# Editing a minibinder against a Desulfoluna Hpt domain

The target was the phosphotransfer (Hpt) domain of a signal transduction histidine kinase from Desulfoluna.

Target sequence: MDLKAIGEDLGLEESEFLEIVELFLETAEADITRLKQAIDGHDMQTLTEAAHSLKGSAGNLGFTEIYRLSKEIETAAREHTLDSLGPVLDSIETLKGDIQDALNAKTA

Starting minibinder: SGAVRRALRGFIRRVRRQPPPLRLRLAREVLRLLRQEDISPATKIRIIRALDGVVDDYRRARAAGDEARMARLASPEYLRRVDRRVRRQV

Predicted starting complex, target first:
Amino acid sequence: MDLKAIGEDLGLEESEFLEIVELFLETAEADITRLKQAIDGHDMQTLTEAAHSLKGSAGNLGFTEIYRLSKEIETAAREHTLDSLGPVLDSIETLKGDIQDALNAKTA
Amino acid sequence: SGAVRRALRGFIRRVRRQPPPLRLRLAREVLRLLRQEDISPATKIRIIRALDGVVDDYRRARAAGDEARMARLASPEYLRRVDRRVRRQV
Repeated sequence: MDLKAIGEDLGLEESEFLEIVELFLETAEADITRLKQAIDGHDMQTLTEAAHSLKGSAGNLGFTEIYRLSKEIETAAREHTLDSLGPVLDSIETLKGDIQDALNAKTA
Repeated sequence: SGAVRRALRGFIRRVRRQPPPLRLRLAREVLRLLRQEDISPATKIRIIRALDGVVDDYRRARAAGDEARMARLASPEYLRRVDRRVRRQV
């Protein structure tokens, strides 16, 4: 994960972008918690809302794979097809972890 | 633009210190403004200043123990109204 390059595409110095990545990781963690709870409770409205929110945040920062996976969950929620979302959510958590690791390496 | 970047940096640091309901709502506004290409830099700065005003209002409501006002200020509906009001002033 090349956070410096992503920040440059947004016209930001590295340190400015890292502060924004911290906000993203916090909002992503909240959205992931909501996704898990919504899947467990079969709450399609919350599932759609949380996926839409994560999709928007990831898209705005250029985290393309999280965007794509969040869109997949959003579509599944609207179609009431929850059966295979576990692996999708696992992939999102792995990608978030990669971003967190990249941030930690820059702010150690 | 440098002016937008400076305003946003200061605002981000204030946002990070807020309680989670307000912090998460304002964080989403920060992330949205980064890619909003149909808004002039001047309008972006006015939106940031208006959201800073929301932080000030929230702190005052918290000091007063006014939980109903805190909830309103952190609501997505209120923040959308603030955004619309600023855009109409252009």

All structures and binding effects here were computed, and none was tested experimentally.

## L24F+R32K

With L24F+R32K, predicted binding dropped below that of the starting design, which remained the template, the best design so far. Binder L24 had rested against target E26 and T27, while binder R32 only grazed target N60. The mutant could not be placed reliably. A ring may have fitted poorly at position 24, but the two edits were not separated.

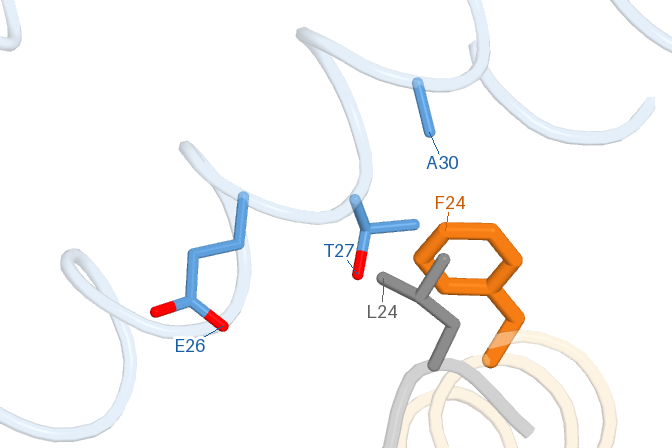
L24F beside target E26, T27 and A30, with the old side chain gray, the new one orange and target residues blue. Each close-up shows one of several predicted models, with close polar atoms joined by dashes; the discussion ignores those that don't recur across predictions.

## L31S

Modeling L31S suggested much poorer binding. In binder helix 2, L31 had packed against target L61 and made a backbone hydrogen bond to target N60. No dependable pose emerged with serine, which probably left a hydrophobic site underfilled.

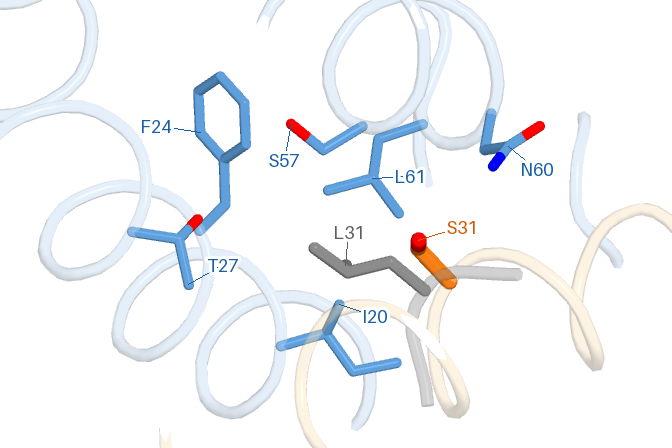
L31S among target I20, F24, T27, S57, N60 and L61.

## R16Y

In the R16Y mutant, the predicted interaction was greatly weakened. Binder R16, in helix 1, had formed a salt bridge with target E22 while lying against target L23. Tyrosine's placement was uncertain, but a neutral ring cannot supply that charge pairing, a likely reason for the loss.

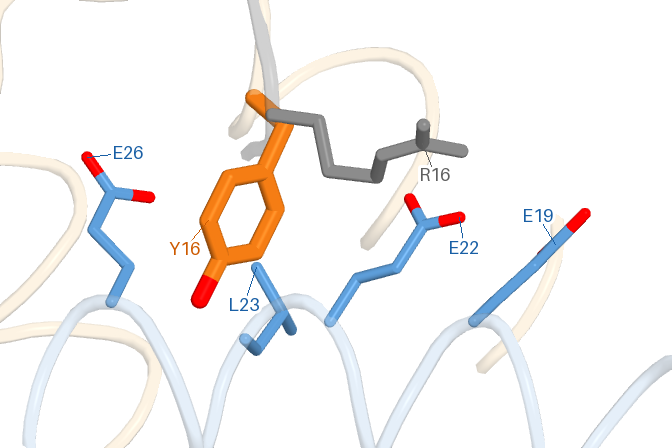
R16Y laid onto the template's pose, near target E19, E22, L23 and E26.

## I12K+R28Q

Under I12K+R28Q, computed affinity moved sharply downward, and the binding mode became unclear. Binder I12 had covered target I20 and L23, an unfriendly setting for a charged lysine. Binder R28 had touched target T27, hydrogen-bonded to target S53 and paired with target D31, though near the like charge of target R34. Either burying a charge or losing that salt bridge could have been responsible.

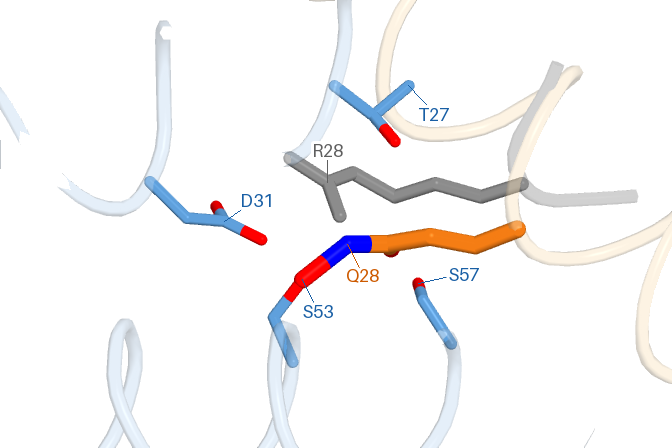
R28Q with target T27, D31, S53 and S57.

## R23W

R23W yielded what was predicted to be a far looser binder. Binder R23 had leaned on target E26 and formed a salt bridge with it. The mutant had no trustworthy pose, so I could only infer that a bulky, uncharged indole suited this acidic spot poorly.

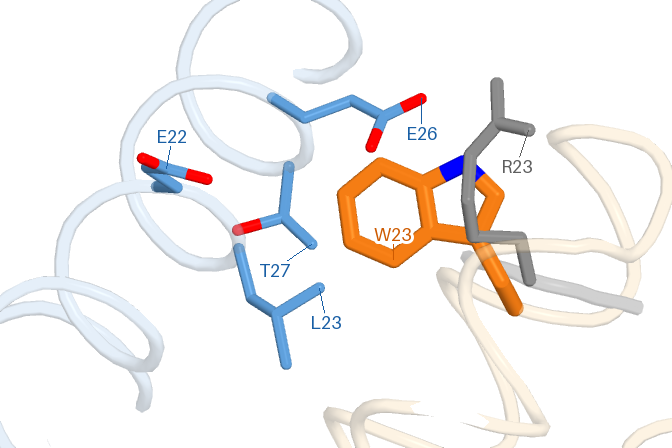
R23W superimposed on the template's pose, beside target E22, L23, E26 and T27.

## I12Y+L31I

Given I12Y+L31I, expected binding fell. Both edits altered hydrophobic contacts, those of binder I12 with target I20 and L23 and of binder L31 with target L61. Tyrosine adds bulk and isoleucine branches close to the backbone, so either might have disturbed the fit, but the new contacts could not be established.

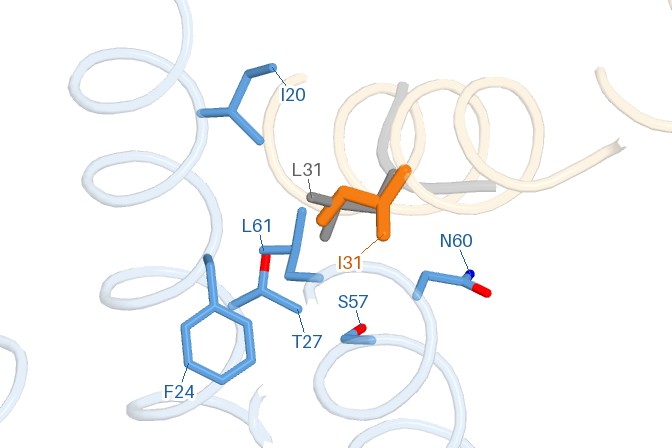
L31I surrounded by target I20, F24, T27, S57, N60 and L61.

## I47K

The calculation for I47K pointed to better binding, and this mutant became the template. Neither isoleucine nor lysine at this position in binder helix 3 touched the target consistently. Elsewhere, binder V30 gained packing against target L23, and binder L31 against target T27. The effect may have been indirect, since no contact at the edited site explained it.

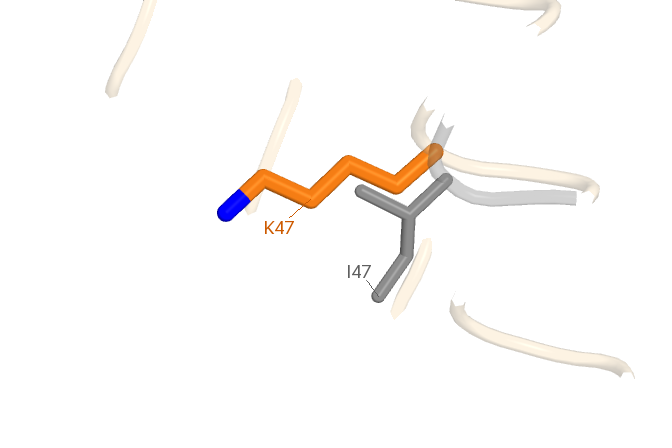
I47K, with no target residue near enough to draw.

## R32A

In the R32A mutant, the modeled interaction was essentially preserved. Alanine, like arginine, only brushed target N60, suggesting that the long side chain had contributed little. Binder L34 picked up target L61, while binder L31 lost target T27. The edit was not kept.

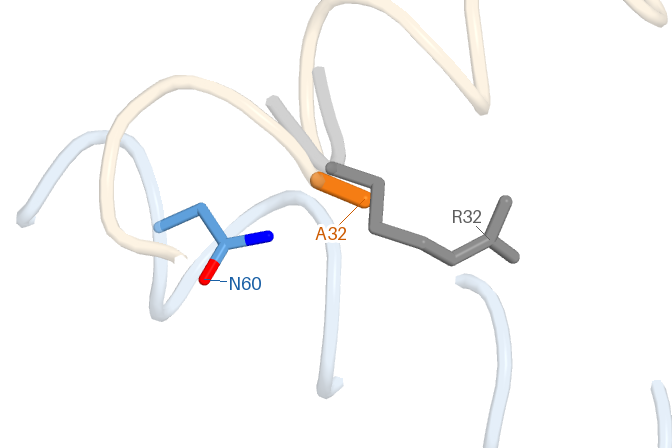
R32A next to target N60.

## A27I+L31V

Under A27I+L31V, predicted affinity fell steeply. Binder A27 had sat against target L23, and binder L31 against target F24, T27 and L61. Crowding at position 27 and insufficient reach at position 31 were both plausible, but with paired edits and no reliable pose I could not distinguish them.

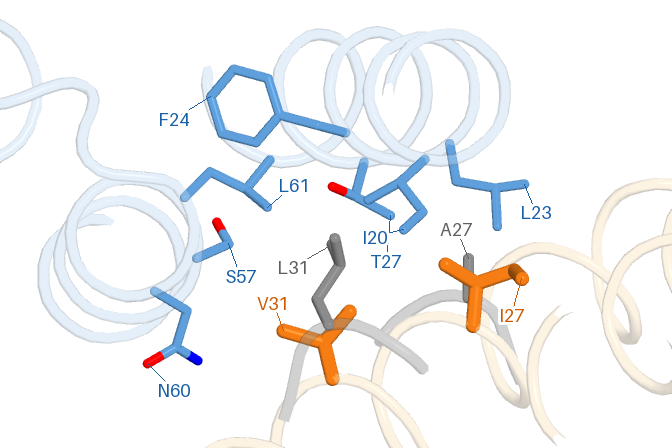
A27I+L31V laid onto the template's pose, with target I20, L23, F24, T27, S57, N60 and L61.

## R13D

R13D gave a binder predicted to be about equivalent to the template, and was not retained. Binder R13 had packed against target E19 and formed a salt bridge with it, whereas aspartate put a negative charge beside that glutamate. The contacts did not explain this tolerance, though a salt bridge open to water can be worth little.

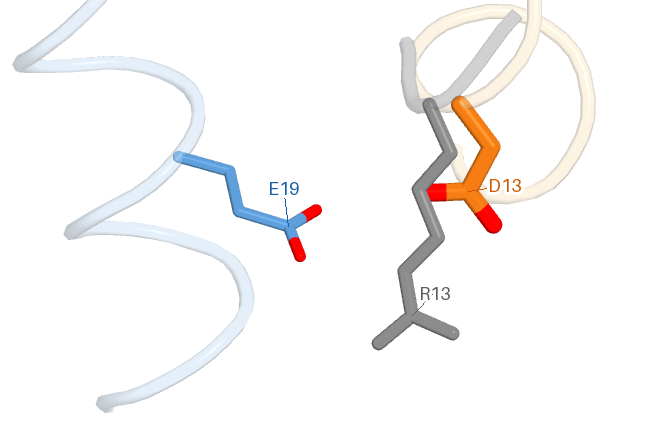
R13D opposite target E19.

## V30M

With V30M, computed binding dropped substantially. Binder V30 had touched target L23, and methionine kept that contact while also reaching target I20. Binder L31 lost target T27, but that had happened harmlessly with R32A. The contacts therefore left the decline unexplained, although the longer side chain may have strained the packing.

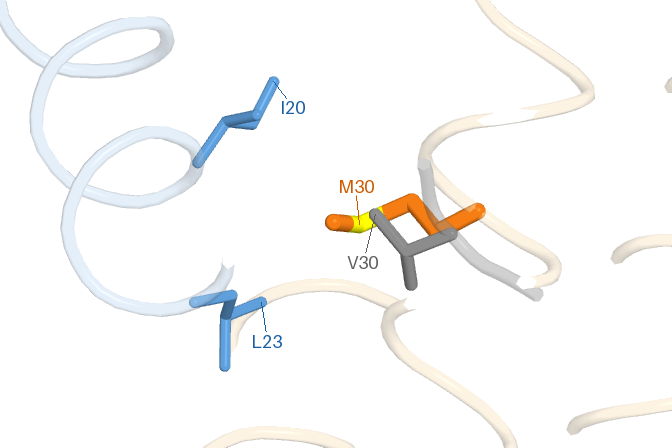
V30M against target I20 and L23.

## R5L+R13H

Modeling R5L+R13H suggested roughly unchanged binding, and the template stood. Leucine kept binder R5's packing against target L12 but gave up its hydrogen bond to the backbone of target G11. Binder H13 scarcely reached target E19, again implying that the salt bridge from this position was dispensable. Binder I12 gained contact with target L23, and binder L31 lost target T27.

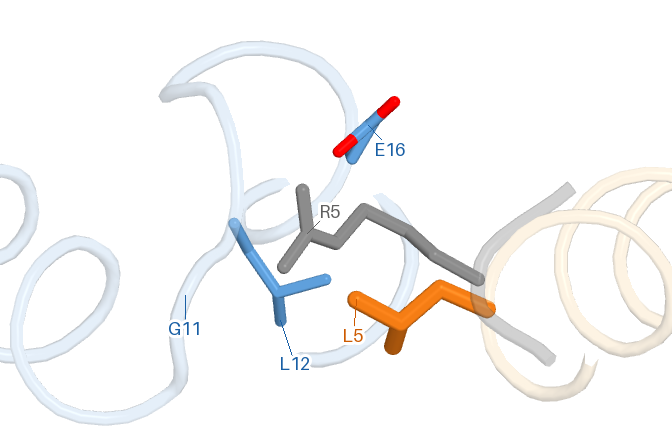
R5L near target G11, L12 and E16.

## L31R

In the L31R mutant, the predicted interaction was severely weakened, with no well-defined pose. Binder L31 had nestled among target F24, T27 and L61. Arginine would bring a charge into this largely nonpolar site, probably at a high cost in desolvation.

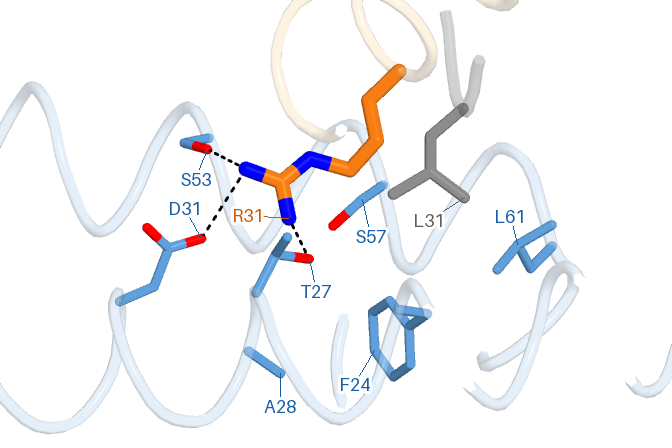
L31R with target F24, T27, A28, D31, S53, S57 and L61.

## L31F+R32N

Under L31F+R32N, computed affinity moved strongly upward, and both edits joined I47K in the template. Binder F31 kept leucine's contacts with target F24, T27 and L61 and the backbone hydrogen bond to target N60, while extending to target I20, L23 and S57. Binder N32 hydrogen-bonded to target N60, which arginine had only skimmed.

Nearby, binder R23 gained contact with target L23 as binder V30 lost it, and binder R28 no longer lay against target T27 or near target R34. The aromatic ring plausibly filled the hydrophobic site more completely, and the amide suited its polar edge. Neither edit was tried alone, so the credit belonged to the pair.

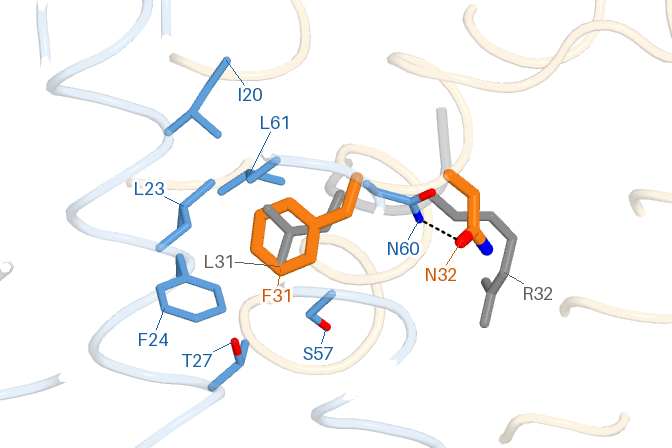
L31F+R32N against target I20, L23, F24, T27, S57, N60 and L61.

## R72E

R72E produced a binder expected to roughly match the new template, and was not carried forward. This position in binder helix 4 made no persistent target contact with either side chain, which probably explained why reversing its charge mattered so little.

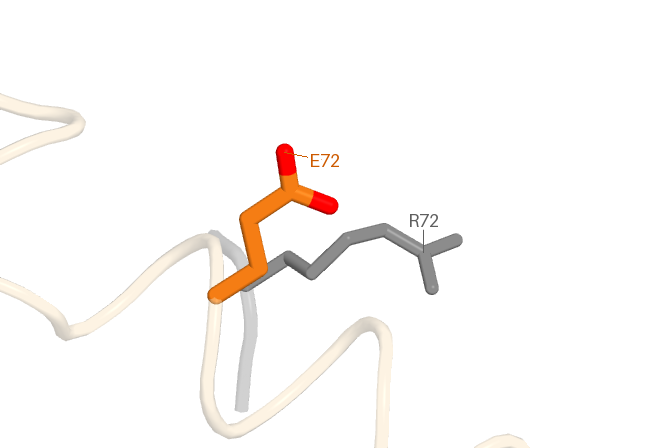
R72E, with no target residue within drawing distance.

## L24Q

Given L24Q, predicted binding stayed about level, and the template was unchanged. Binder L24 had packed against target E26 and T27. Glutamine instead lay against target T27 and A30, hydrogen-bonding to the target's T27 backbone and D31.

In helix 1, binder R5 gained a salt bridge to target E16, and binder R9 came against target E19. Binder R13 lost its packing on that glutamate, and binder R16 left it to pack against target E22. These gains and losses apparently balanced.

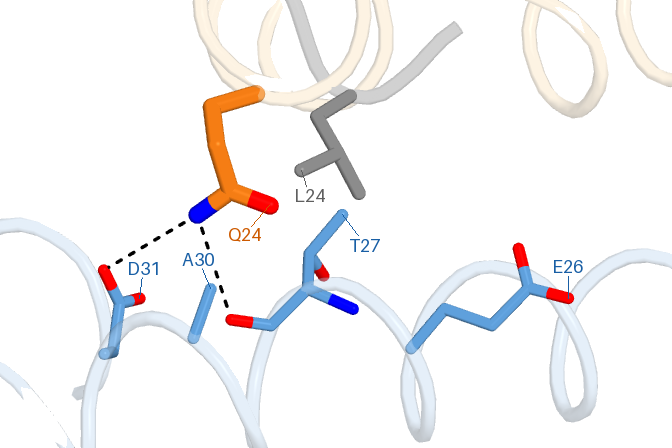
L24Q beside target E26, T27, A30 and D31.

## The final design: L31F+R32N+I47K

The best design carried L31F+R32N+I47K and was predicted to bind far better than the starting minibinder, with a confidently modeled interface.

Final sequence: SGAVRRALRGFIRRVRRQPPPLRLRLAREVFNLLRQEDISPATKIRKIRALDGVVDDYRRARAAGDEARMARLASPEYLRRVDRRVRRQV

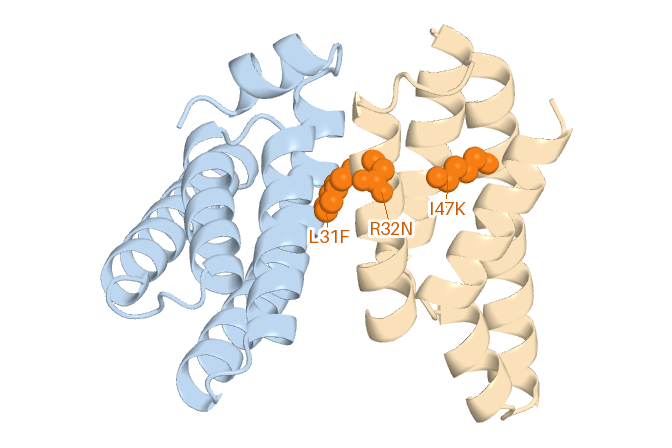
The whole final complex, with the target pale blue, the binder pale orange and the side chains of L31F, R32N and I47K as orange spheres.

## What the predictions favored

The predictions favored hydrophobic cover over target I20, L23, F24 and L61, supplied by binder helices 1 and 2. Binder position 31 was central and did best with phenylalanine, accompanied by N32 hydrogen-bonding to target N60. Binder I12, V15, A27 and L34 completed the nonpolar patch, while binder L24 lay against target E26 and T27.

Around this patch, the models favored arginines facing the target's acidic residues, particularly binder R16 at target E19 and E22, and binder R23 at target E26. Binder R9 paired with target E16, and binder R35 contacted target L10 and N60, though neither was edited. Binder positions 5, 13 and 72 tolerated the changes tried, position 24 accepted glutamine, and lysine was preferred to isoleucine at 47 despite making no steady contact.

The predictions argued against serine or arginine at binder position 31, aromatic replacements for R16 or R23, and methionine at 30. Lysine or tyrosine at 12, phenylalanine at 24, isoleucine at 27, glutamine at 28, lysine at 32 and β-branched residues at 31 were less certain liabilities, because each appeared only alongside another edit.